User: How can a nanobody grip a mostly helical surface where greasy side chains lie among charged ones? It has to cover the former without stranding the latter. My target is a GTP-binding protein from a Rhodospirillaceae bacterium.

Target: MGTHHDLAQDFPELKDDIHAMKMADAHFRRLAEEYEAVCKELHRAQDGAGVMDDAHAEELKKQRVTLKDDLFAMLRLHQAAQQKAAV

Starting nanobody: QVQLVESGGGLVQAGDSLRLSCAASGRTDSIRVMGWFRQAPGKERERVASIFVPGGRIDYADSVKGRFTISRDNAKRTLYLQMNTLKPEDTAVYYCAAYTFGGEVYWGQGTQVTVSS

Backbone model:
């Protein structure tokens, strides 16, 4: 289910790593789903499908930034852990 | 530069508890994420728990959720892993890791945890 709210669209060079982590790490998958849900909610407000006050929208935008940064950090840590395991 | 030193590993029996420490030094104000990973012989190094400095988000691997608790003492620059209800499958070398705002990853030397039945 690729959407406009997909983490891979933000980090196209990491698309394969994101896919692998979603399959291998249930917690990463849940956090990625949270990110996608926040993006979808903000997108719906922009399209006029929902009404959202400015304070709520601001909070969601902050959450989106934090979730994106956290997911990126998890990806980098995963890459580093795989390098330590490499033969 | 960040330096990480783990301690607190040892040999325990199934059902016991153990507390790991990771002392961080150097440019610790640059740390974005700290976490615990573990590696059993012949297996890949796997994530156990993470704590994210901004916002304080804490994440656990499903296999340790409810049994392990990650925490951080900012004043002492120390990361902890409280491991309760230990099982033989928790046997591994446990590594402290740090990811910085500059994009660097640092690892400690590791501390052995062995859980006998």
């Amino acid at each position: 289910m690729g959407t406009h709210h997909d983490l891979a669209q933000d980090f196209p060079e990491l698309k394969d790593d994101i896919h692998a982590m979603k399959m291998a790490d249930a917690h990463f998958r849940r956090l990625a789903e949270e990110y996608e849900a926040v993006c979808k909610e903000l997108h719906r407000a922009q399209d006029g499908a929902g009404v959202m006050d400015d304070a709520h929208a601001e909070e969601l935008k902050k959450q989106r930034v934090t979730l994106k940064d956290d997911l990126f950090a998890m990806l980098r840590l995963h890459q580093a852990a795989q390098q330590k395991a490499a033969v | 530069q960040v330096q990480l030193v783990e301690s607190g590993g040892g040999l325990v029996q199934a059902g016991d508890s153990l507390r790991l420490s990771c002392a961080a030094s150097g440019r610790t104000d640059s740390i974005r994420v700290m976490g615990w990973f573990r590696q059993a012989p012949g297996k890949e190094r796997e994530r156990v728990a993470s704590i994210f400095v901004p916002g304080g988000r804490i994440d656990y691997a499903d296999s340790v959720k409810g049994r392990f608790t990650i925490s951080r003492d900012n004043a002492k620059r120390t990361l902890y892993l409280q491991m309760n209800t230990l099982k033989p499958e928790d046997t591994a070398v446990y590594y402290c890791a740090a990811y910085t705002f500059g994009g660097e990853v640092y690892w400690g030397q590791g501390t052995q945890v062995t859980v006998s039945s």

Expert: All structures and binding effects here are computational predictions, with no experimental measurement behind them. Numbering is sequential along each chain, rather than by an antibody scheme.

The binder's framework residues Phe37, Arg45 and Trp107 cover the target helix from Leu77 to Lys84, with CDR3 alongside. Binder Arg32 and Arg57 form salt bridges with target Asp70, and binder Arg47 pairs with target Asp25.

User: What does Val33→Ala in CDR1 do in the first round?

Expert: Computed binding goes up, making this the running best. Valine rests against target Leu77, whereas alanine only grazes Leu77 and Ala73. Binder Phe52 now reaches target Ala73, and binder Gln39 hydrogen-bonds to the target's Ala85 backbone, although binder Asp59 loses its hydrogen bond to target His27. The smaller side chain may let its neighbours settle closer.

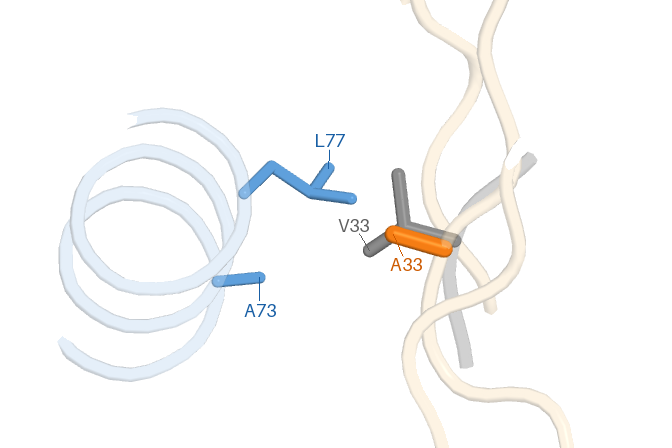
Val33→Ala beside target Ala73 and Leu77, with the old side chain gray, the new one orange and target residues blue. Only one of the repeated predictions is pictured each time, with dashes for its possible hydrogen bonds; the text follows the consensus of the predictions, so the two can differ.

User: Keeping Ala33, what about Ser50→Trp in CDR2 with Tyr99→Glu in CDR3?

Expert: The pair ranks far lower and is dropped. Ser50 brushes target Leu77, while Tyr99 lies across target Phe72, Ala73, Arg76 and Leu77. The variant cannot be placed reliably, so crowding by tryptophan and burial of glutamate's charge are only possible causes.

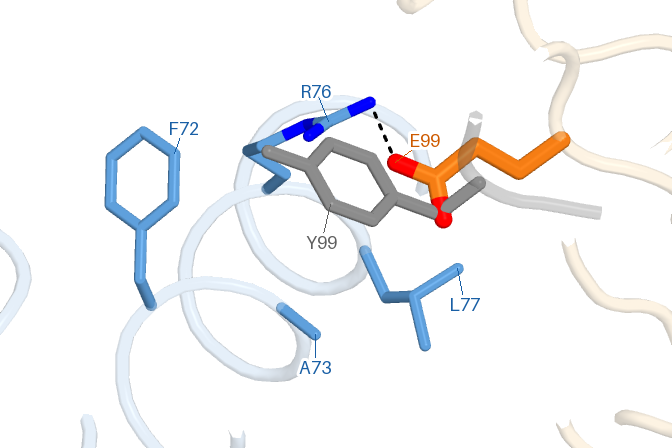
Tyr99→Glu with target Phe72, Ala73, Arg76 and Leu77.

User: And Gly103→Tyr in CDR3?

Expert: It scores about level with the running best, so glycine stays. The backbone hydrogen bond to target Arg76 persists and the ring adds packing against target Phe72, with no evident net benefit.

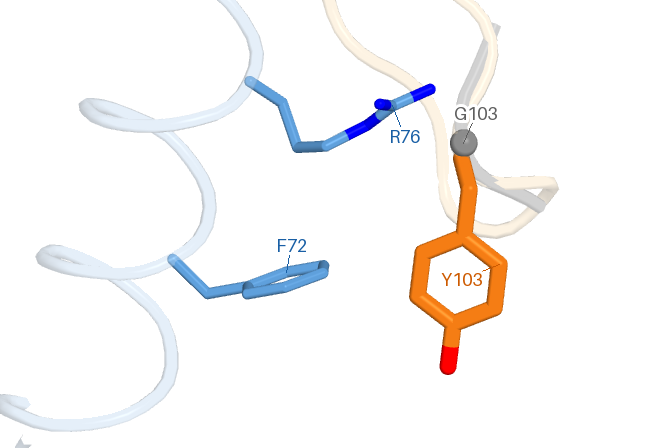
Gly103→Tyr near target Phe72 and Arg76.

User: How do Phe52→Arg and Arg57→Ile fare together in CDR2?

Expert: Computed binding goes down sharply, and neither is kept. Arg52 makes a salt bridge to target Asp70 but gives up phenylalanine's packing against target Ala73 and Met74. Ile57 loses arginine's contacts with target Asp70 and Leu31. Relocating the positive charge apparently cannot replace the original arrangement.

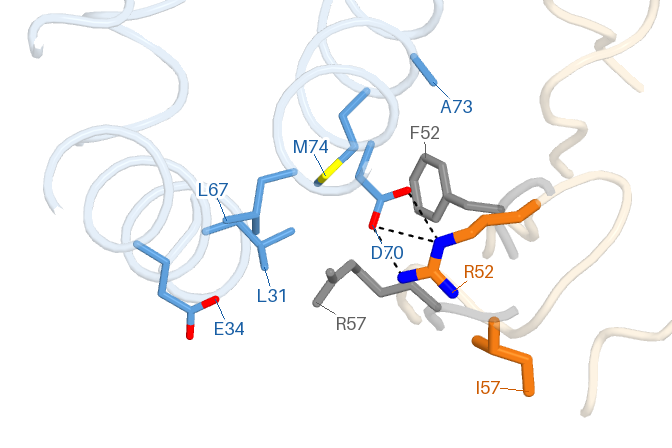
Phe52→Arg and Arg57→Ile among target Leu31, Asp70, Ala73 and Met74.

User: Suppose Tyr99→Glu comes with its CDR3 neighbour Thr100→Val?

Expert: That scores far below the running best. Glu99 still meets target Ala73, Arg76 and Leu77 but misses Phe72, and binder position 100 has no stable partner before or after. A carboxylate on this largely nonpolar patch may be costly even beside an arginine, though valine could also disturb the loop.

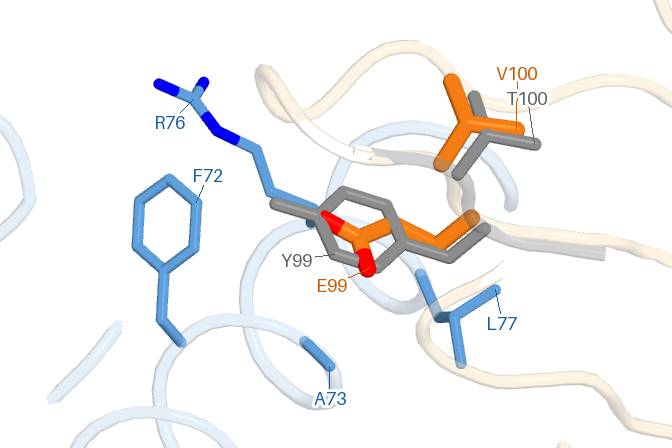
Tyr99→Glu and Thr100→Val with target Phe72, Ala73, Arg76 and Leu77.

User: What happens with Arg32→Asn alone, in CDR1?

Expert: The design ranks far lower. In the running best, Arg32 lies against target Asp69; with asparagine, no dependable binding arrangement emerges. A short, neutral side chain probably suits this acidic stretch poorly.

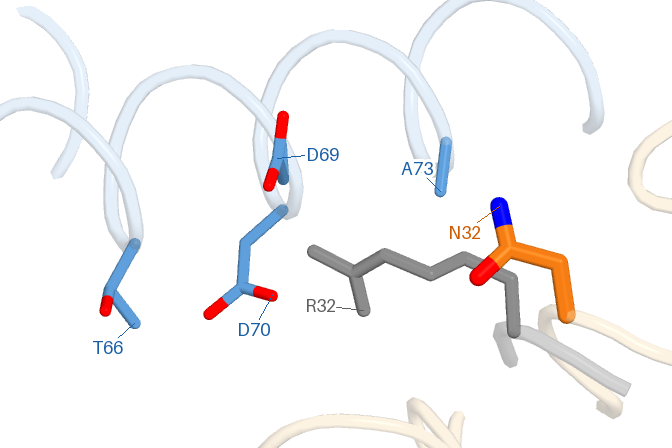
Arg32→Asn near target Thr66, Asp69, Asp70 and Ala73.

User: And Arg32→Asn combined with Phe52→Asp?

Expert: Computed binding again goes far down, and the variant's placement is uncertain. Asp52 would put a negative charge where phenylalanine covers target Asp70, Ala73 and Met74. Repulsion is plausible, but Asn32 causes a large drop by itself, so aspartate's share is unknown.

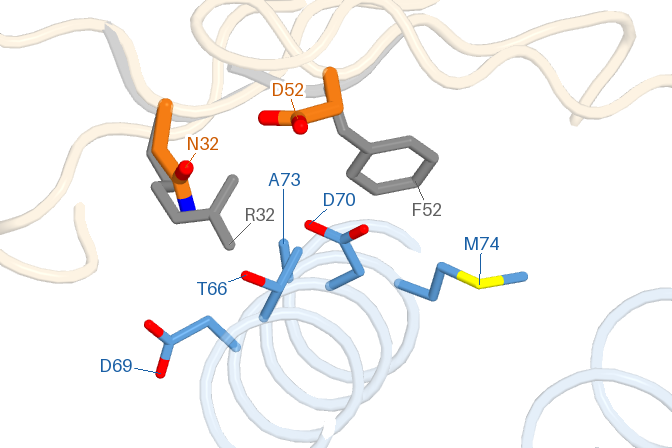
Arg32→Asn and Phe52→Asp overlaid on the earlier design's pose, near target Asp69, Asp70, Ala73 and Met74.

User: What about a round with Pro54→Gly in CDR2 and Tyr99→His?

Expert: It scores far below the running best. Pro54 has no lasting target contact, but may stiffen its loop, and histidine offers less nonpolar surface than tyrosine to target Phe72 and Leu77. Without a trustworthy model of the complex, both explanations remain guesses.

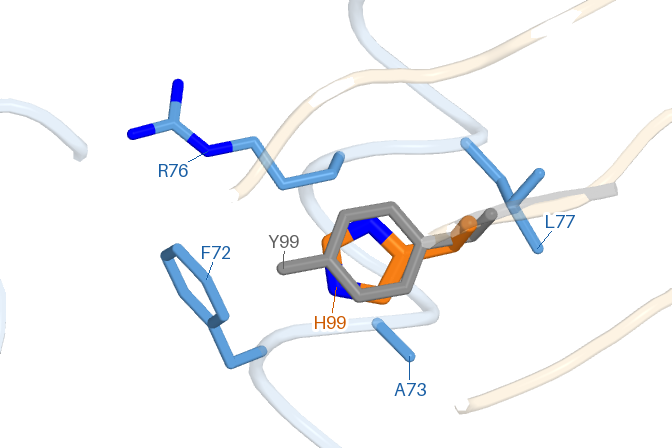
Tyr99→His beside target Phe72, Ala73, Arg76 and Leu77.

User: How about Ala33→Thr with Thr100→Leu?

Expert: This ranks far lower, with no reliable docking. Threonine restores a branched side chain near target Ala73 and Leu77, which fits the idea that space there is tight. However, replacing binder Thr100 could matter too, despite its lack of a steady target partner.

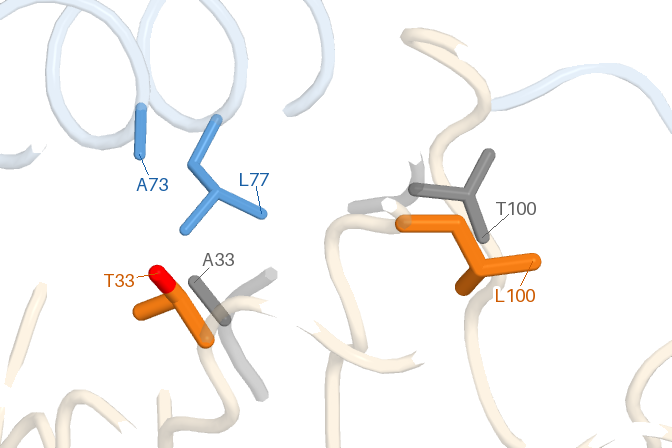
Ala33→Thr and Thr100→Leu with target Ala73 and Leu77.

User: What do Arg32→Lys and Gly103→Ser give?

Expert: Computed binding goes down. Lysine keeps the charge but only skims target Asp69, where arginine packs. Ser103 lacks glycine's backbone hydrogen bond to target Arg76, merely brushing that residue and Phe72. Either loss could be responsible.

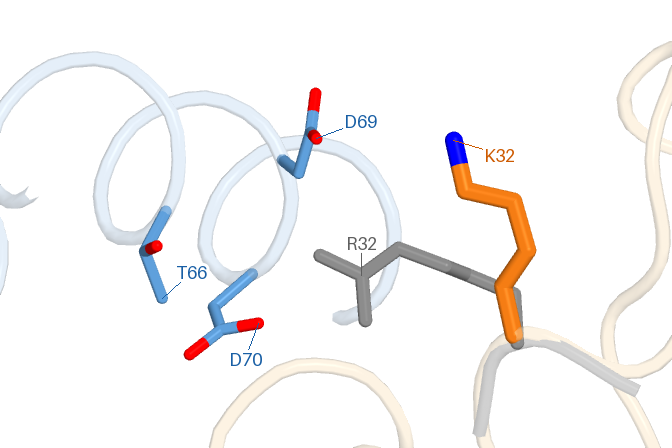
Arg32→Lys near target Thr66, Asp69 and Asp70.

User: And Arg32→His by itself?

Expert: It scores below the running best, which still carries only Val33→Ala. Histidine keeps contact with target Asp69 and hydrogen-bonds to Asp70, while binder Gln39 loses its bond to target Ala85. The drop is milder than with asparagine, but a mostly neutral ring probably complements these acids less well than arginine.

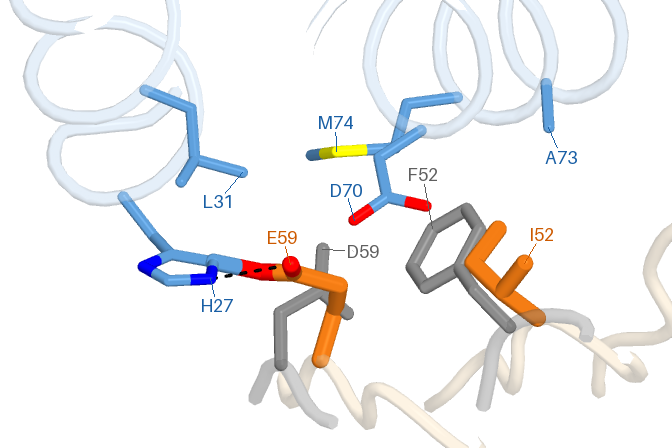
Phe52→Ile and Asp59→Glu with target His27, Leu31, Asp70, Ala73 and Met74.

User: One round comes between the lysine and histidine rounds: Phe52→Ile with Asp59→Glu, both in CDR2. How does it fare?

Expert: It ranks far lower than the same running best, and its position on the target is unresolved. Isoleucine removes the flat ring lying against target Asp70, Ala73 and Met74, while glutamate lengthens an acid beside target His27. Either could spoil the fit. Neither this pair nor Arg32→His carries forward.

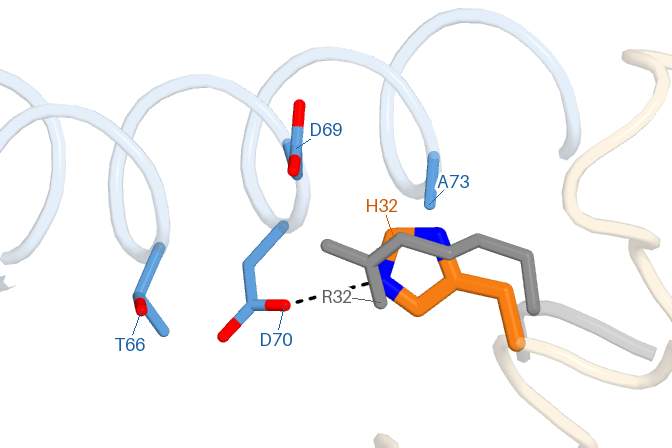
Arg32→His near target Thr66, Asp69, Asp70 and Ala73.

User: What follows from Gly55→Ser in CDR2 with Tyr99→Met?

Expert: Computed binding goes up, and both join the running best. Ser55 hydrogen-bonds to target Asp70, where glycine has no stable contact. Met99 covers target Phe72, Ala73 and Arg76, though not Leu77 in this model, and binder Asp59 regains its hydrogen bond to target His27. The new hydroxyl, the flexible nonpolar chain or both may help.

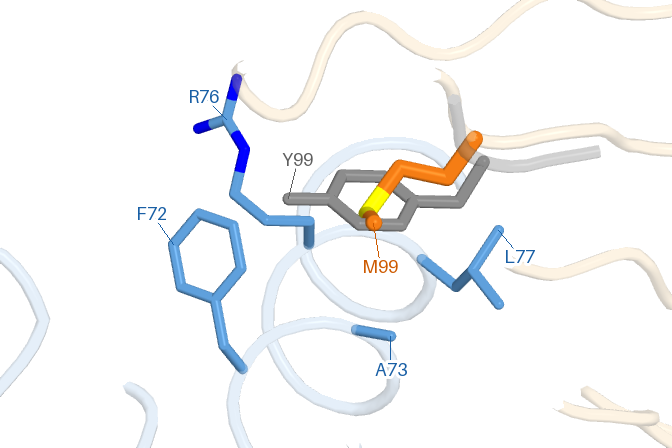
Tyr99→Met with target Phe72, Ala73, Arg76 and Leu77.

User: On that design, what about Asp59→Gly with Glu104→Asp in CDR3?

Expert: The pair ranks higher and becomes the running best. Gly59 gives up packing and a hydrogen bond with target His27, but removes a negative charge near target Asp25. Binder Arg47 gains contact with target Met74, and binder Arg57 hydrogen-bonds to target Thr66. Position 104 holds no steady contact either way, so relief of repulsion is a reasonable inference, though neither change is tested alone.

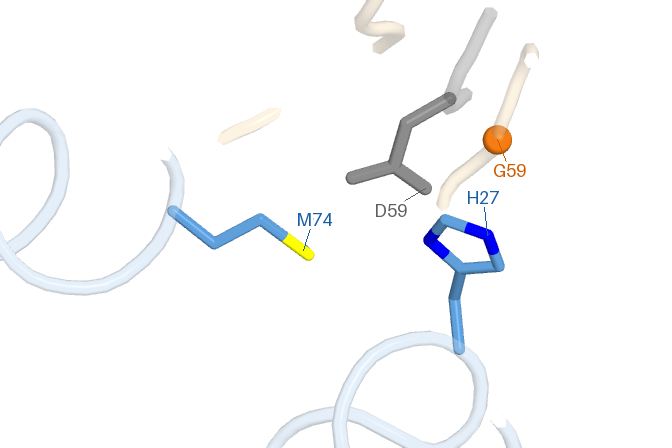
Asp59→Gly near target His27 and Met74.

User: And Phe52→Trp with Gly59→Ala?

Expert: That scores far below the running best, leaving no credible bound structure. Tryptophan may be too bulky for phenylalanine's place against target Asp70, Ala73 and Met74, or alanine may fit poorly where glycine grazes target His27.

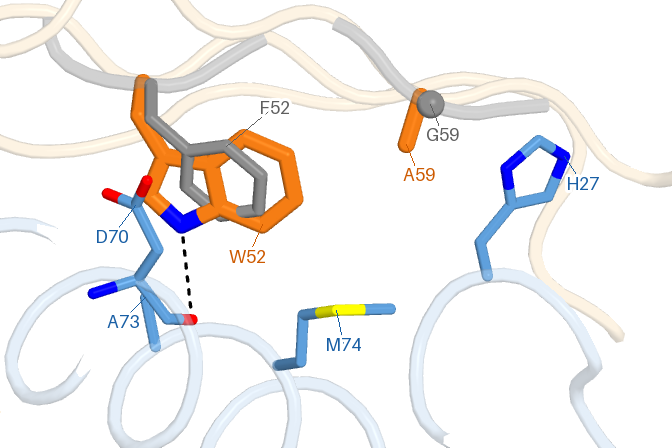
Phe52→Trp and Gly59→Ala with target His27, Asp70, Ala73 and Met74.

User: What do Gly102→Ser and Gly103→Ala do in CDR3?

Expert: Computed binding is essentially unchanged, and neither is kept. Position 102 still has no stable partner. Ala103 turns light contact with target Phe72 and Arg76 into packing, but as with tyrosine there, extra contact brings no clear gain.

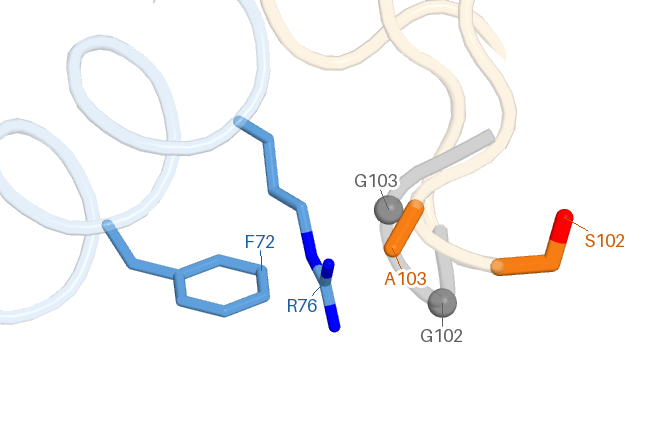
Gly102→Ser and Gly103→Ala near target Phe72 and Arg76.

User: Which design is best overall, and what does this target want?

Expert: The best carries Val33→Ala, Gly55→Ser, Asp59→Gly, Tyr99→Met and Glu104→Asp. It ranks far higher than the start, and its interface is predicted with confidence.

Final nanobody: QVQLVESGGGLVQAGDSLRLSCAASGRTDSIRAMGWFRQAPGKERERVASIFVPSGRIGYADSVKGRFTISRDNAKRTLYLQMNTLKPEDTAVYYCAAMTFGGDVYWGQGTQVTVSS

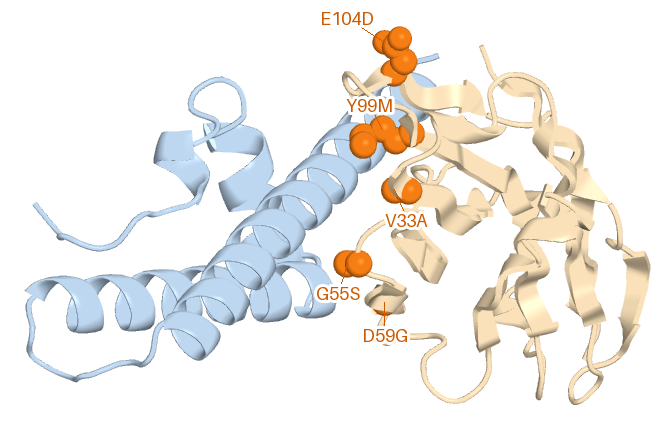
The final complex, with the target pale blue, the binder pale orange and side chains that differ from the start as orange spheres.

The predictions favor nonpolar cover along the target helix from Phe72 to Ala81, supplied by binder Phe37, Phe52, Met99, Val105 and Trp107, with Arg45 packing alongside. Around it, they favor positive charges and hydrogen-bond donors facing the target's acids: binder Arg57 and Ser55 at Asp70, and binder Arg47 at Asp25. Binder Arg32 is not among the main final contacts, yet every variant replacing it ranks lower. Small residues appear to suit binder positions 33 and 59, while added bulk at 103 earns nothing clear.

The predictions argue against neutral replacements for Arg32. With less certainty, since these changes come in pairs, they also argue against replacing Phe52, placing glutamate or histidine at binder position 99, and keeping an acid at position 59 near target Asp25.